# Substitutions in an antibody Fv against a ChrR-like cupin domain-containing protein

Target, a bacterial ChrR-like cupin domain-containing protein: MKEGWFVGDFEPTAYRTPAAEVCFKHHAKGEAWATHYHAMATEINLVVRGTMRANGQEFREGDIFVVDPGEVIAPEFLSDCELVVVKVPSLPGDKYPA

Starting Fv, numbered sequentially along each chain: VH: QVQLQESGAEVMKPGASVKISCKATGYTFTEFLMEWMKQRPGGGLEYIGEIFPNPGTTYYNEKFKGKATFTADTSSNTAYMQLSSLTSEDSAVYYCARLGKGHHYWGQGTTLTVSS VL: DIELTQSPATLSVTPGDSVSLSCRASQSIRKSLHWYQQKSHEPPRLLIKYVSQSLSGIPSRFSGSGSGTDFTLSINSVETEDFGMYFCGQQYDVQTTFGGGTKLEIK

The predicted pose of the binder on its target:
């Protein structure tokens, strides 16, 4: 599976579909990602473990947050984190610097 | 190569304030948080707190709230820690450390001596 | 705060001995545990990350094991350059914490 992505409109995949992309991601404490947005996809994030911050709000284990199409986001990982990320629909490459 | 260069040793009087700098090179400064640690002679490492240089998000160990203040200057890739109302208990070596991907990269340490 | 308890506080050995240093967490930190070496008048140096992940430039005689609450740093055939302080540290929680350290000294 490429970079933790295991469902979506790509290969290799555990299940191919244009309807959604799903990944499991690990982020180390102290990572901060550059501002970015998705033009078409809705991104749904489940914090499986850890604490993170995005756009002035903290999210902890069990929290779910949604990033709308066009919404700019710059996550900060306050602890070691594990996330499940779902993007609807599956549009590989739909990630742009802001 | 990741390198953190701290400002030089300081000798201060009780009640004063000091600002310790940590200049970062060899990586993108805004992609990783910077932690600050205190170590007294013969002692262990004590976490003071941390800053994400952009947008400046900070967290402090409760013990150091009101004592330590972090800032960062993304134009010069430099993090700062100010210590206020100094006492002899603030005499220690202070380290900056960059976290991320399970790595700590450490500055050389800044020795602070507070004496009357 | 997640407390890390290291034991023993001091470990006196002869070069060539193999040793184990213990770090115990007050709650599960899964694999978010790192080991550091600090020699006199130097900053700490990362030896092992995430319990058991080796690093370029660190001698292979250093290895780590454990998960959850109980962690071990092993040094096979201690060399004279190995003595100094050893700390564990965790990144499981927002507030980083360190163990009190183990001093490895030559007998």
């Amino acid at each position: 599976m490429k970079e933790g992505w295991f469902v979506g409109d790509f290969e290799p995949t555990a299940y191919r579909t244009p309807a959604a992309e799903v990944c499991f991601k690990h982020h180390a404490k102290g990572e901060a990602w550059a501002t970015h947005y998705h033009a078409m996809a809705t991104e749904i994030n489940l914090v499986v473990r850890g604490t993170m911050r995005a756009n002035g709000q903290e999210f902890r284990e069990g929290d779910i947050f949604v990033v709308d199409p066009g919404e700019v986001i710059a996550p900060e990982f306050l602890s070691d984190c594990e996330l499940v990320v779902v993007k609807v629909p599956s549009l590989p490459g739909d990630k742009y610097p802001a | 190569q990741v390198q953190l260069q701290e400002s030089g040793a300081e000798v201060m009087k009780p009640g004063a304030s000091v600002k310790i700098s940590c200049k970062a090179t060899g990586y993108t400064f805004t992609e990783f948080l910077m932690e600050w640690m205190k170590q007294r002679p013969g002692g262990g490492l004590e976490y003071i707190g941390e800053i994400f240089p952009n947008p400046g998000t900070t967290y402090y160990n409760e013990k150091f709230k009101g004592k330590a203040t972090f800032t960062a200057d993304t134009s010069s890739n430099t993090a700062y820690m100010q210590l206020s109302s100094l006492t002899s208990e603030d005499s220690a070596v202070y380290y900056c450390a960059r976290l991320g991907k399970g790595h700590h990269y450490w500055g050389q340490g800044t020795t602070l001596t507070v004496s009357s | 705060d997640i407390e890390l308890t290291q034991s023993p506080a001091t470990l006196s050995v002869t070069p060539g001995d193999s040793v184990s240093l213990s770090c115990r967490a007050s709650q599960s930190i899964r694999k978010s545990l790192h080991w550091y070496q600090q020699k006199s008048h130097e900053p700490p140096r990362l030896l092992i990350k995430y319990v058991s992940q080796s690093l370029s430039g660190i001698p292979s005689r250093f290895s780590g094991s454990g998960s959850g609450t109980d962690f071990t740093l092993s040094i096979n055939s201690v060399e004279t350059e190995d003595f100094g302080m050893y700390f564990c540290g965790q990144q499981y929680d927002v507030q980083t914490t360190f163990g009190g350290g183990t001093k490895l000294e030559i007998k």

Every structure here is predicted, and every outcome comes from comparing modelled interfaces rather than from measurement.

## VL Y50V + V94G

Set against the starting design, VL Y50V + V94G is predicted to bind far worse. VL Y50 lies against target H26 and hydrogen-bonds to target D80, while VL V94 covers target T51 and L78. The substitutions remove a ring, a hydroxyl and a nonpolar contact. No reliable pose emerges, so neither can be singled out.

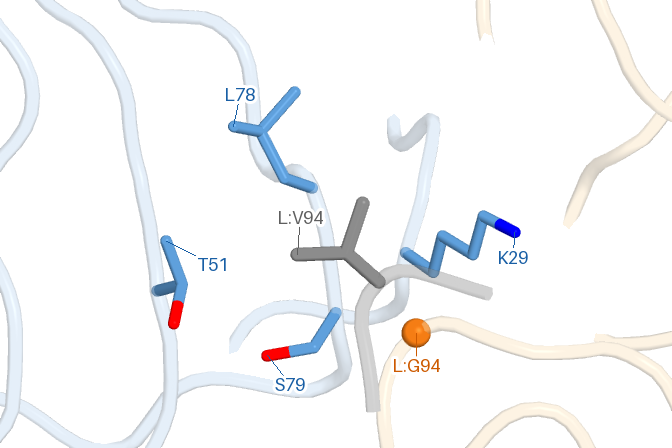
VL V94G near target K29, T51 and L78, with the old side chain gray, the new one orange and target residues blue. Here and below, any dashes link polar atoms that lie close in one sampled model; the description keeps to bonds found in a majority of the models.

## VH T57N + K101E + VL R30Y

Consider VH T57N + K101E + VL R30Y. Predicted affinity rises, and this variant becomes the running best. VL Y30 still rests on target R49, giving up a salt bridge to target E82 but plausibly relieving repulsion between two arginines. VH N57 keeps the hydrogen bond to target E76 and loses contact with R53, while VH 101 stays peripheral.

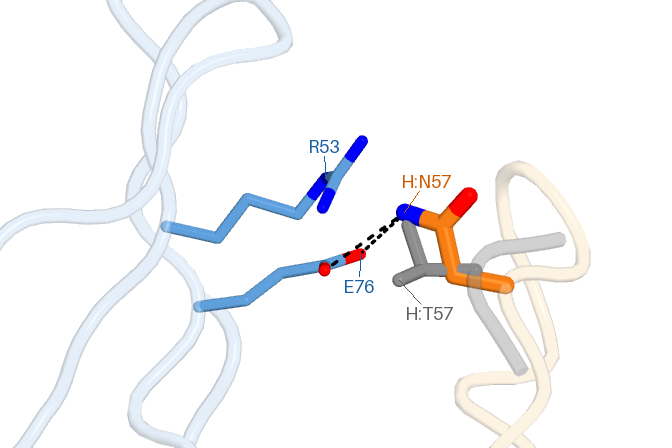
VH T57N beside target R53 and E76.

## VH Y59T + VL Q91H

With VH Y59T + VL Q91H present, the modelled hold on the target tightens, and both are carried forward. VH T59 gives up the tyrosine's contact with target L78. Like the glutamine, VL H91 lies against target K29 and forms a backbone hydrogen bond with D80. VH N57 now reaches target R53, but the contacts offer no clear explanation for the gain.

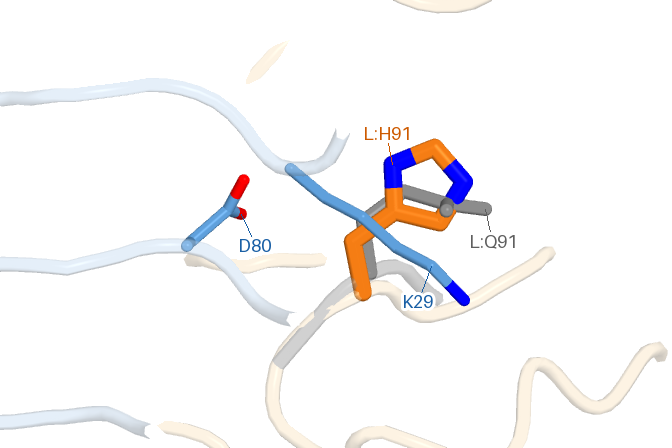
VL Q91H with target K29 and D80.

## VH F32S + VL Y92R

Should VH F32S + VL Y92R be made, recognition is expected to continue about unaltered, so the running best stands. VL R92 trades packing against target R49 for a salt bridge with target E61, perhaps an even exchange. VH 32 only grazes the target with either side chain.

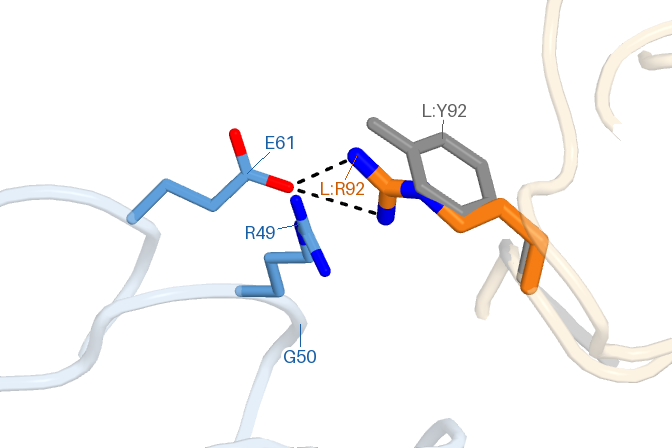
VL Y92R near target R49 and E61.

## VH E35D + N57Q

For VH E35D + N57Q, the computed verdict is a greatly impaired binder. Aspartate keeps the charge at VH 35 but is one carbon shorter, and the salt bridge to target K29 disappears. The longer VH Q57 touches target R53 but loses the hydrogen bond to E76. Both losses suggest that reach matters as much as chemical class.

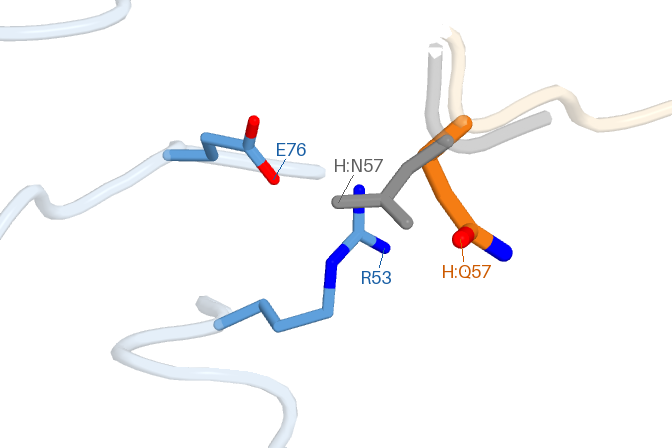
VH N57Q beside target R53 and E76.

## VL H91R + Y92N

Compared with the running best, VL H91R + Y92N shows far inferior predicted binding. VL H91 and Y92 lie against target K29 and R49 respectively, and the variant cannot be placed with confidence. An arginine beside that lysine may be repelled, though the asparagine could contribute too.

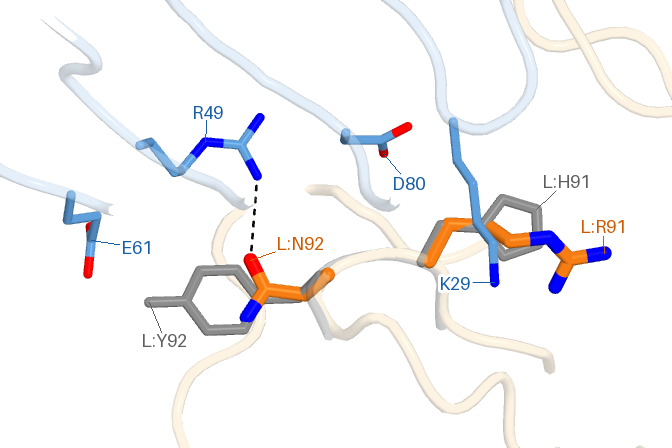
VL H91R + Y92N with target K29, R49, E61 and D80.

## VL S32H + D93T

Take VL S32H + D93T. Relative to the running best, predicted affinity is lowered. VL H32 preserves the serine's hydrogen bond and packing with target D80, and VL 93 still only brushes the target. The contacts leave the decline unexplained.

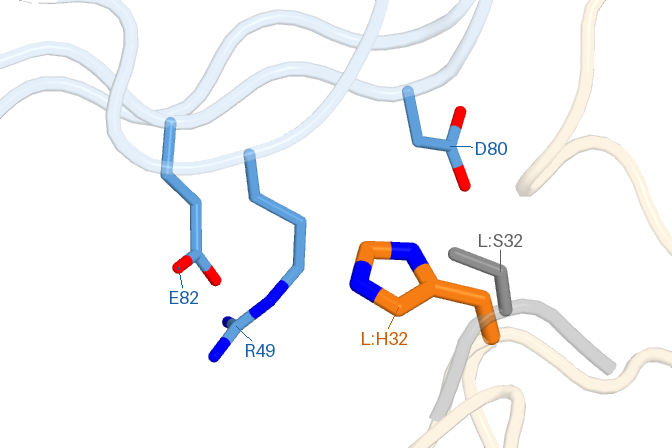
VL S32H near target R49, D80 and E82.

## VH N57T + VL H91G

Provided VH N57T + VL H91G is present, the predicted grip holds about steady, and the running best is retained. The restored VH T57 hydrogen-bonds to target E76 but leaves R53. VL G91 loses packing against target K29 yet keeps its backbone bond to D80, and VL D93 gains a backbone hydrogen bond to target K29. The histidine ring appears dispensable in this setting.

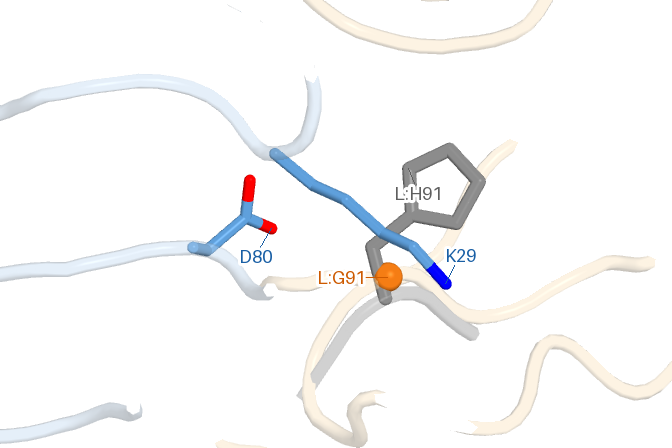
VL H91G with target K29 and D80.

## VH L33Y + F52S + VL T96S

If VH L33Y + F52S + VL T96S is made, modelled recognition deteriorates. VH Y33 adds hydrogen bonds to target R53 and E76, but VH S52 abandons the phenylalanine's broad contact with target G30, A32, E76 and L78. VL S96 still bonds to target K29, whereas VH E35 loses its salt bridge there. The new bonds apparently fail to repay these losses.

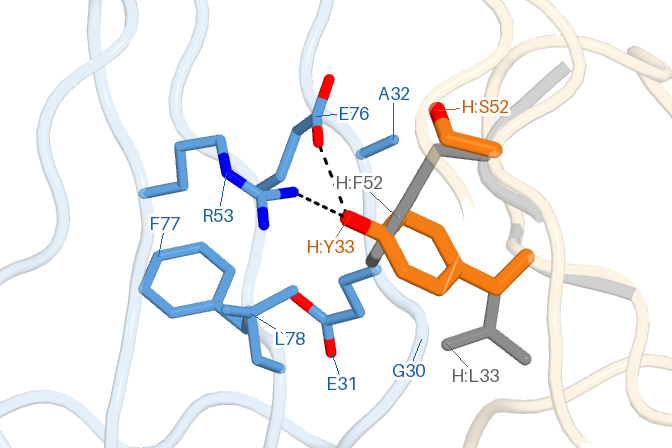
VH L33Y + F52S among target G30, A32, R53, E76 and L78.

## VH L33G + F52L + G100D

The prediction for VH L33G + F52L + G100D is an impaired binder. VH G33 keeps only its backbone bond to target G30, and VH L52 no longer reaches target A32 or L78. VH D100 makes no lasting contact where glycine skimmed target A28 and K29. Thinner packing is a plausible cause.

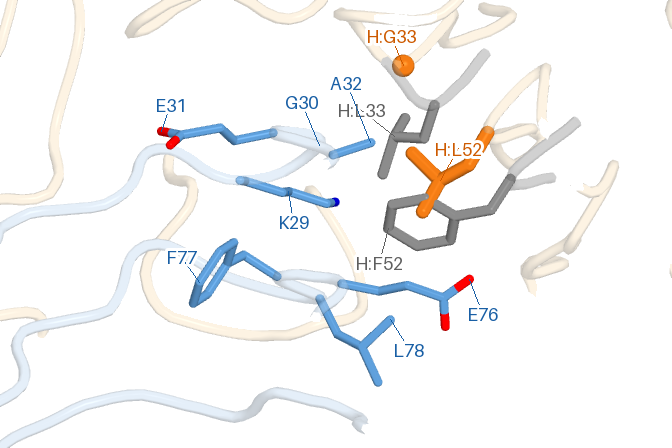
VH F52L + L33G near target K29, G30, A32, E76 and L78.

## VH T30W + L99Q

When VH T30W + L99Q is set against the running best, its computed binding is inferior. VH W30, for all its size, only grazes target A32, as threonine did. VH Q99 stays against target K29 and adds G30. No lost contact explains the result, though a polar amide may suit the lysine's hydrocarbon stem less well than leucine does.

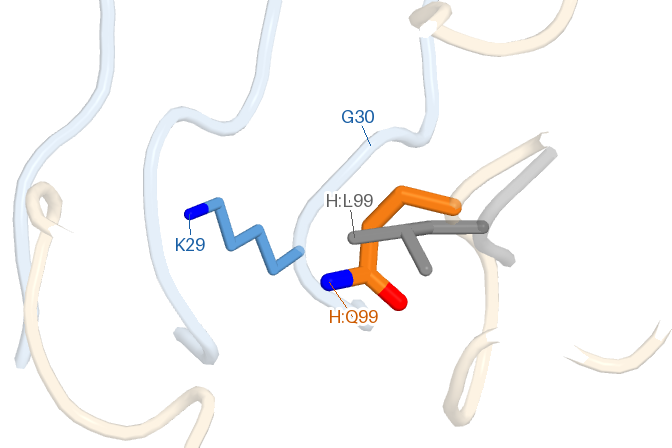
VH L99Q beside target K29 and G30.

## VH P55E + VL D93Y

Consider VH P55E + VL D93Y. Predicted affinity falls far below that of the running best. VH E55 presses against target E76, which proline scarcely touched, possibly bringing like charges together while loosening the loop. VL Y93 remains marginal, but an acid near target K29 is gone. A new hydrogen bond from VL H91 to target D80 does not rescue the variant.

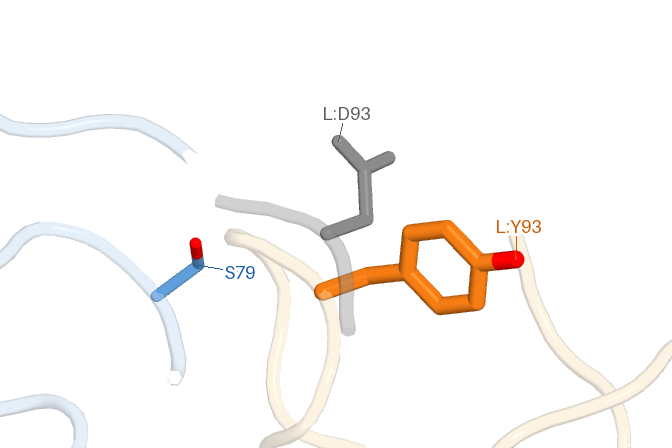
VL D93Y near target S79.

## VH E31Y + E101W

With VH E31Y + E101W in place, the hold on the target is expected to loosen sharply. In the running best, VH E31 bonds to target A32 through the backbone, and VH E101 skims target A28 and E31. Replacing both acids with bulky aromatics leaves no trustworthy pose, so the cause stays uncertain.

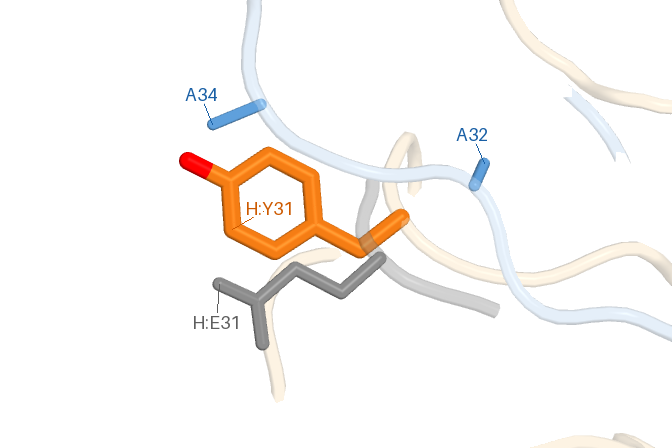
VH E31Y with target A32 and A34.

## VH F52L + N54Y + G100A

Should VH F52L + N54Y + G100A be made, predicted recognition deteriorates greatly. VH L52 keeps target A32 and E76 but loses G30 and L78, and VH L33 slips off target K29. VH Y54 finds no stable partner where asparagine brushed target E76, and VH A100 remains marginal. Neither seems to replace the lost packing.

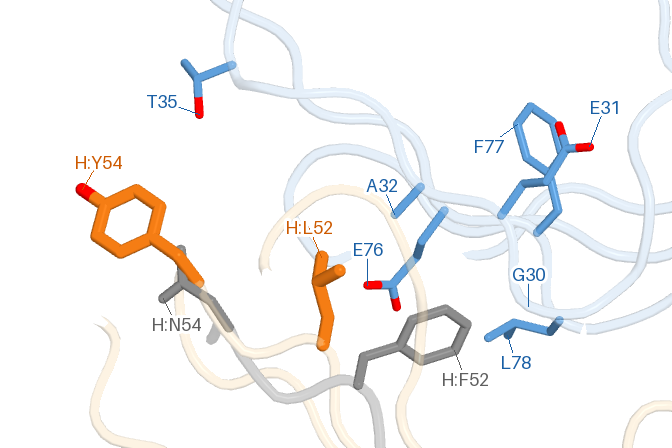
VH F52L + N54Y among target G30, A32, E76 and L78.

## VH F52L + G100A

For VH F52L + G100A, the modelled verdict is an impaired binder. VH L52 again loses target G30 and L78. VH A100 now meets target G30 and E31, but VH L33 and L99 both leave target K29. The decline is milder than with VH N54Y included, which suggests that the tyrosine carries its own cost.

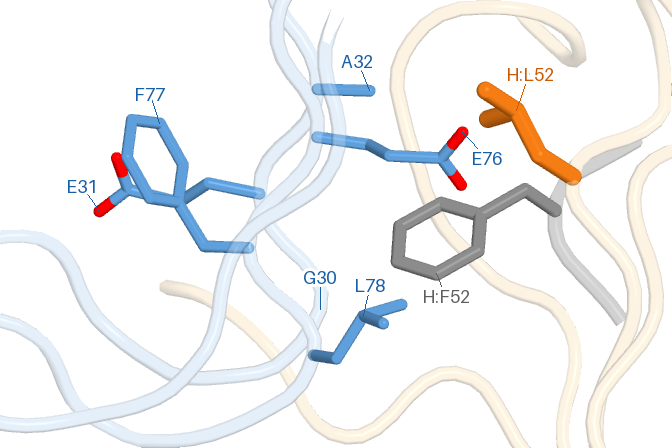
VH F52L near target G30, A32, E76 and L78.

## VH L33A + VL Y92G

Against the running best, VH L33A + VL Y92G has superior predicted binding, and both substitutions are kept. VH A33 loses contact with target K29 but retains its packing and backbone bond with G30. VL G92 gives up target R49.

Elsewhere, VH F32 gains packing against target E31, VH N57 against target E76, and VH L99 against target G30. Smaller side chains may let neighbouring residues settle closer, although neither substitution is tested alone.

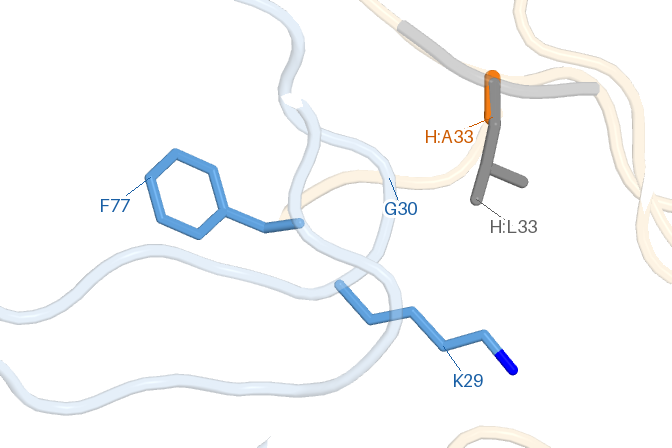
VH L33A with target K29, G30 and F77.

## VL S32R + D93N

Take VL S32R + D93N. Relative to the running best, predicted affinity is greatly lowered, and no dependable pose is found. The small VL S32 hydrogen-bonds to target D80. Arginine could complement that acid, but may be too long for the space or be repelled by target R49. VL D93 hardly contacts the target, though losing its charge may also matter.

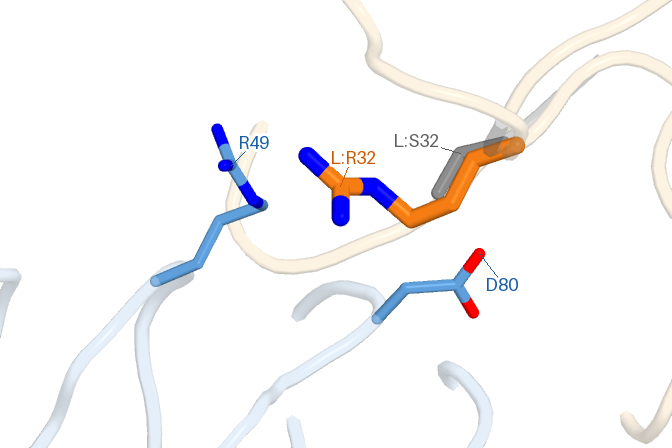
VL S32R, laid onto the earlier design's pose, near target R49 and D80.

## The best design and what the target favors

The overall best carries VH L33A + T57N + Y59T + K101E and VL R30Y + Q91H + Y92G. It is predicted to bind far better than the start, with a confidently modelled interface.

Its sequence: VH: QVQLQESGAEVMKPGASVKISCKATGYTFTEFAMEWMKQRPGGGLEYIGEIFPNPGNTTYNEKFKGKATFTADTSSNTAYMQLSSLTSEDSAVYYCARLGEGHHYWGQGTTLTVSS VL: DIELTQSPATLSVTPGDSVSLSCRASQSIYKSLHWYQQKSHEPPRLLIKYVSQSLSGIPSRFSGSGSGTDFTLSINSVETEDFGMYFCGQHGDVQTTFGGGTKLEIK

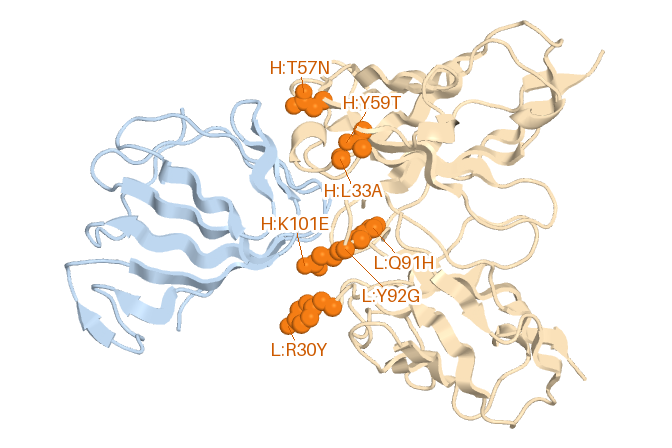
The whole final complex, with the target pale blue, the binder pale orange and side chains that differ from the start as orange spheres.

The predictions favor a binder built around target K29. Glutamates at VH 35 and 50 supply salt bridges, VL T96 adds a hydrogen bond, and VH L99 and VL H91 pack alongside. Backbone bonds from VH 31, 33 and 100 and VL 94 secure the same target loop.

Around this centre, they favor phenylalanine at VH 52 to span target G30, A32, E76 and L78, and a short polar residue, asparagine or threonine, at VH 57 for target E76. In VL, the preferred set is a small S32 for target D80, Y50 for target H26, a nonpolar V94 for target T51 and L78, and an uncharged Y30 beside target R49. Alanine at VH 33 and glycine at VL 92 do well together.

They disfavor variants that shorten VH E35, remove the ring at VH 52, enlarge VH G100 or VL S32, replace VL D93, or put like charges beside target K29 or E76. Because every variant combines substitutions, these preferences for individual positions remain inferences.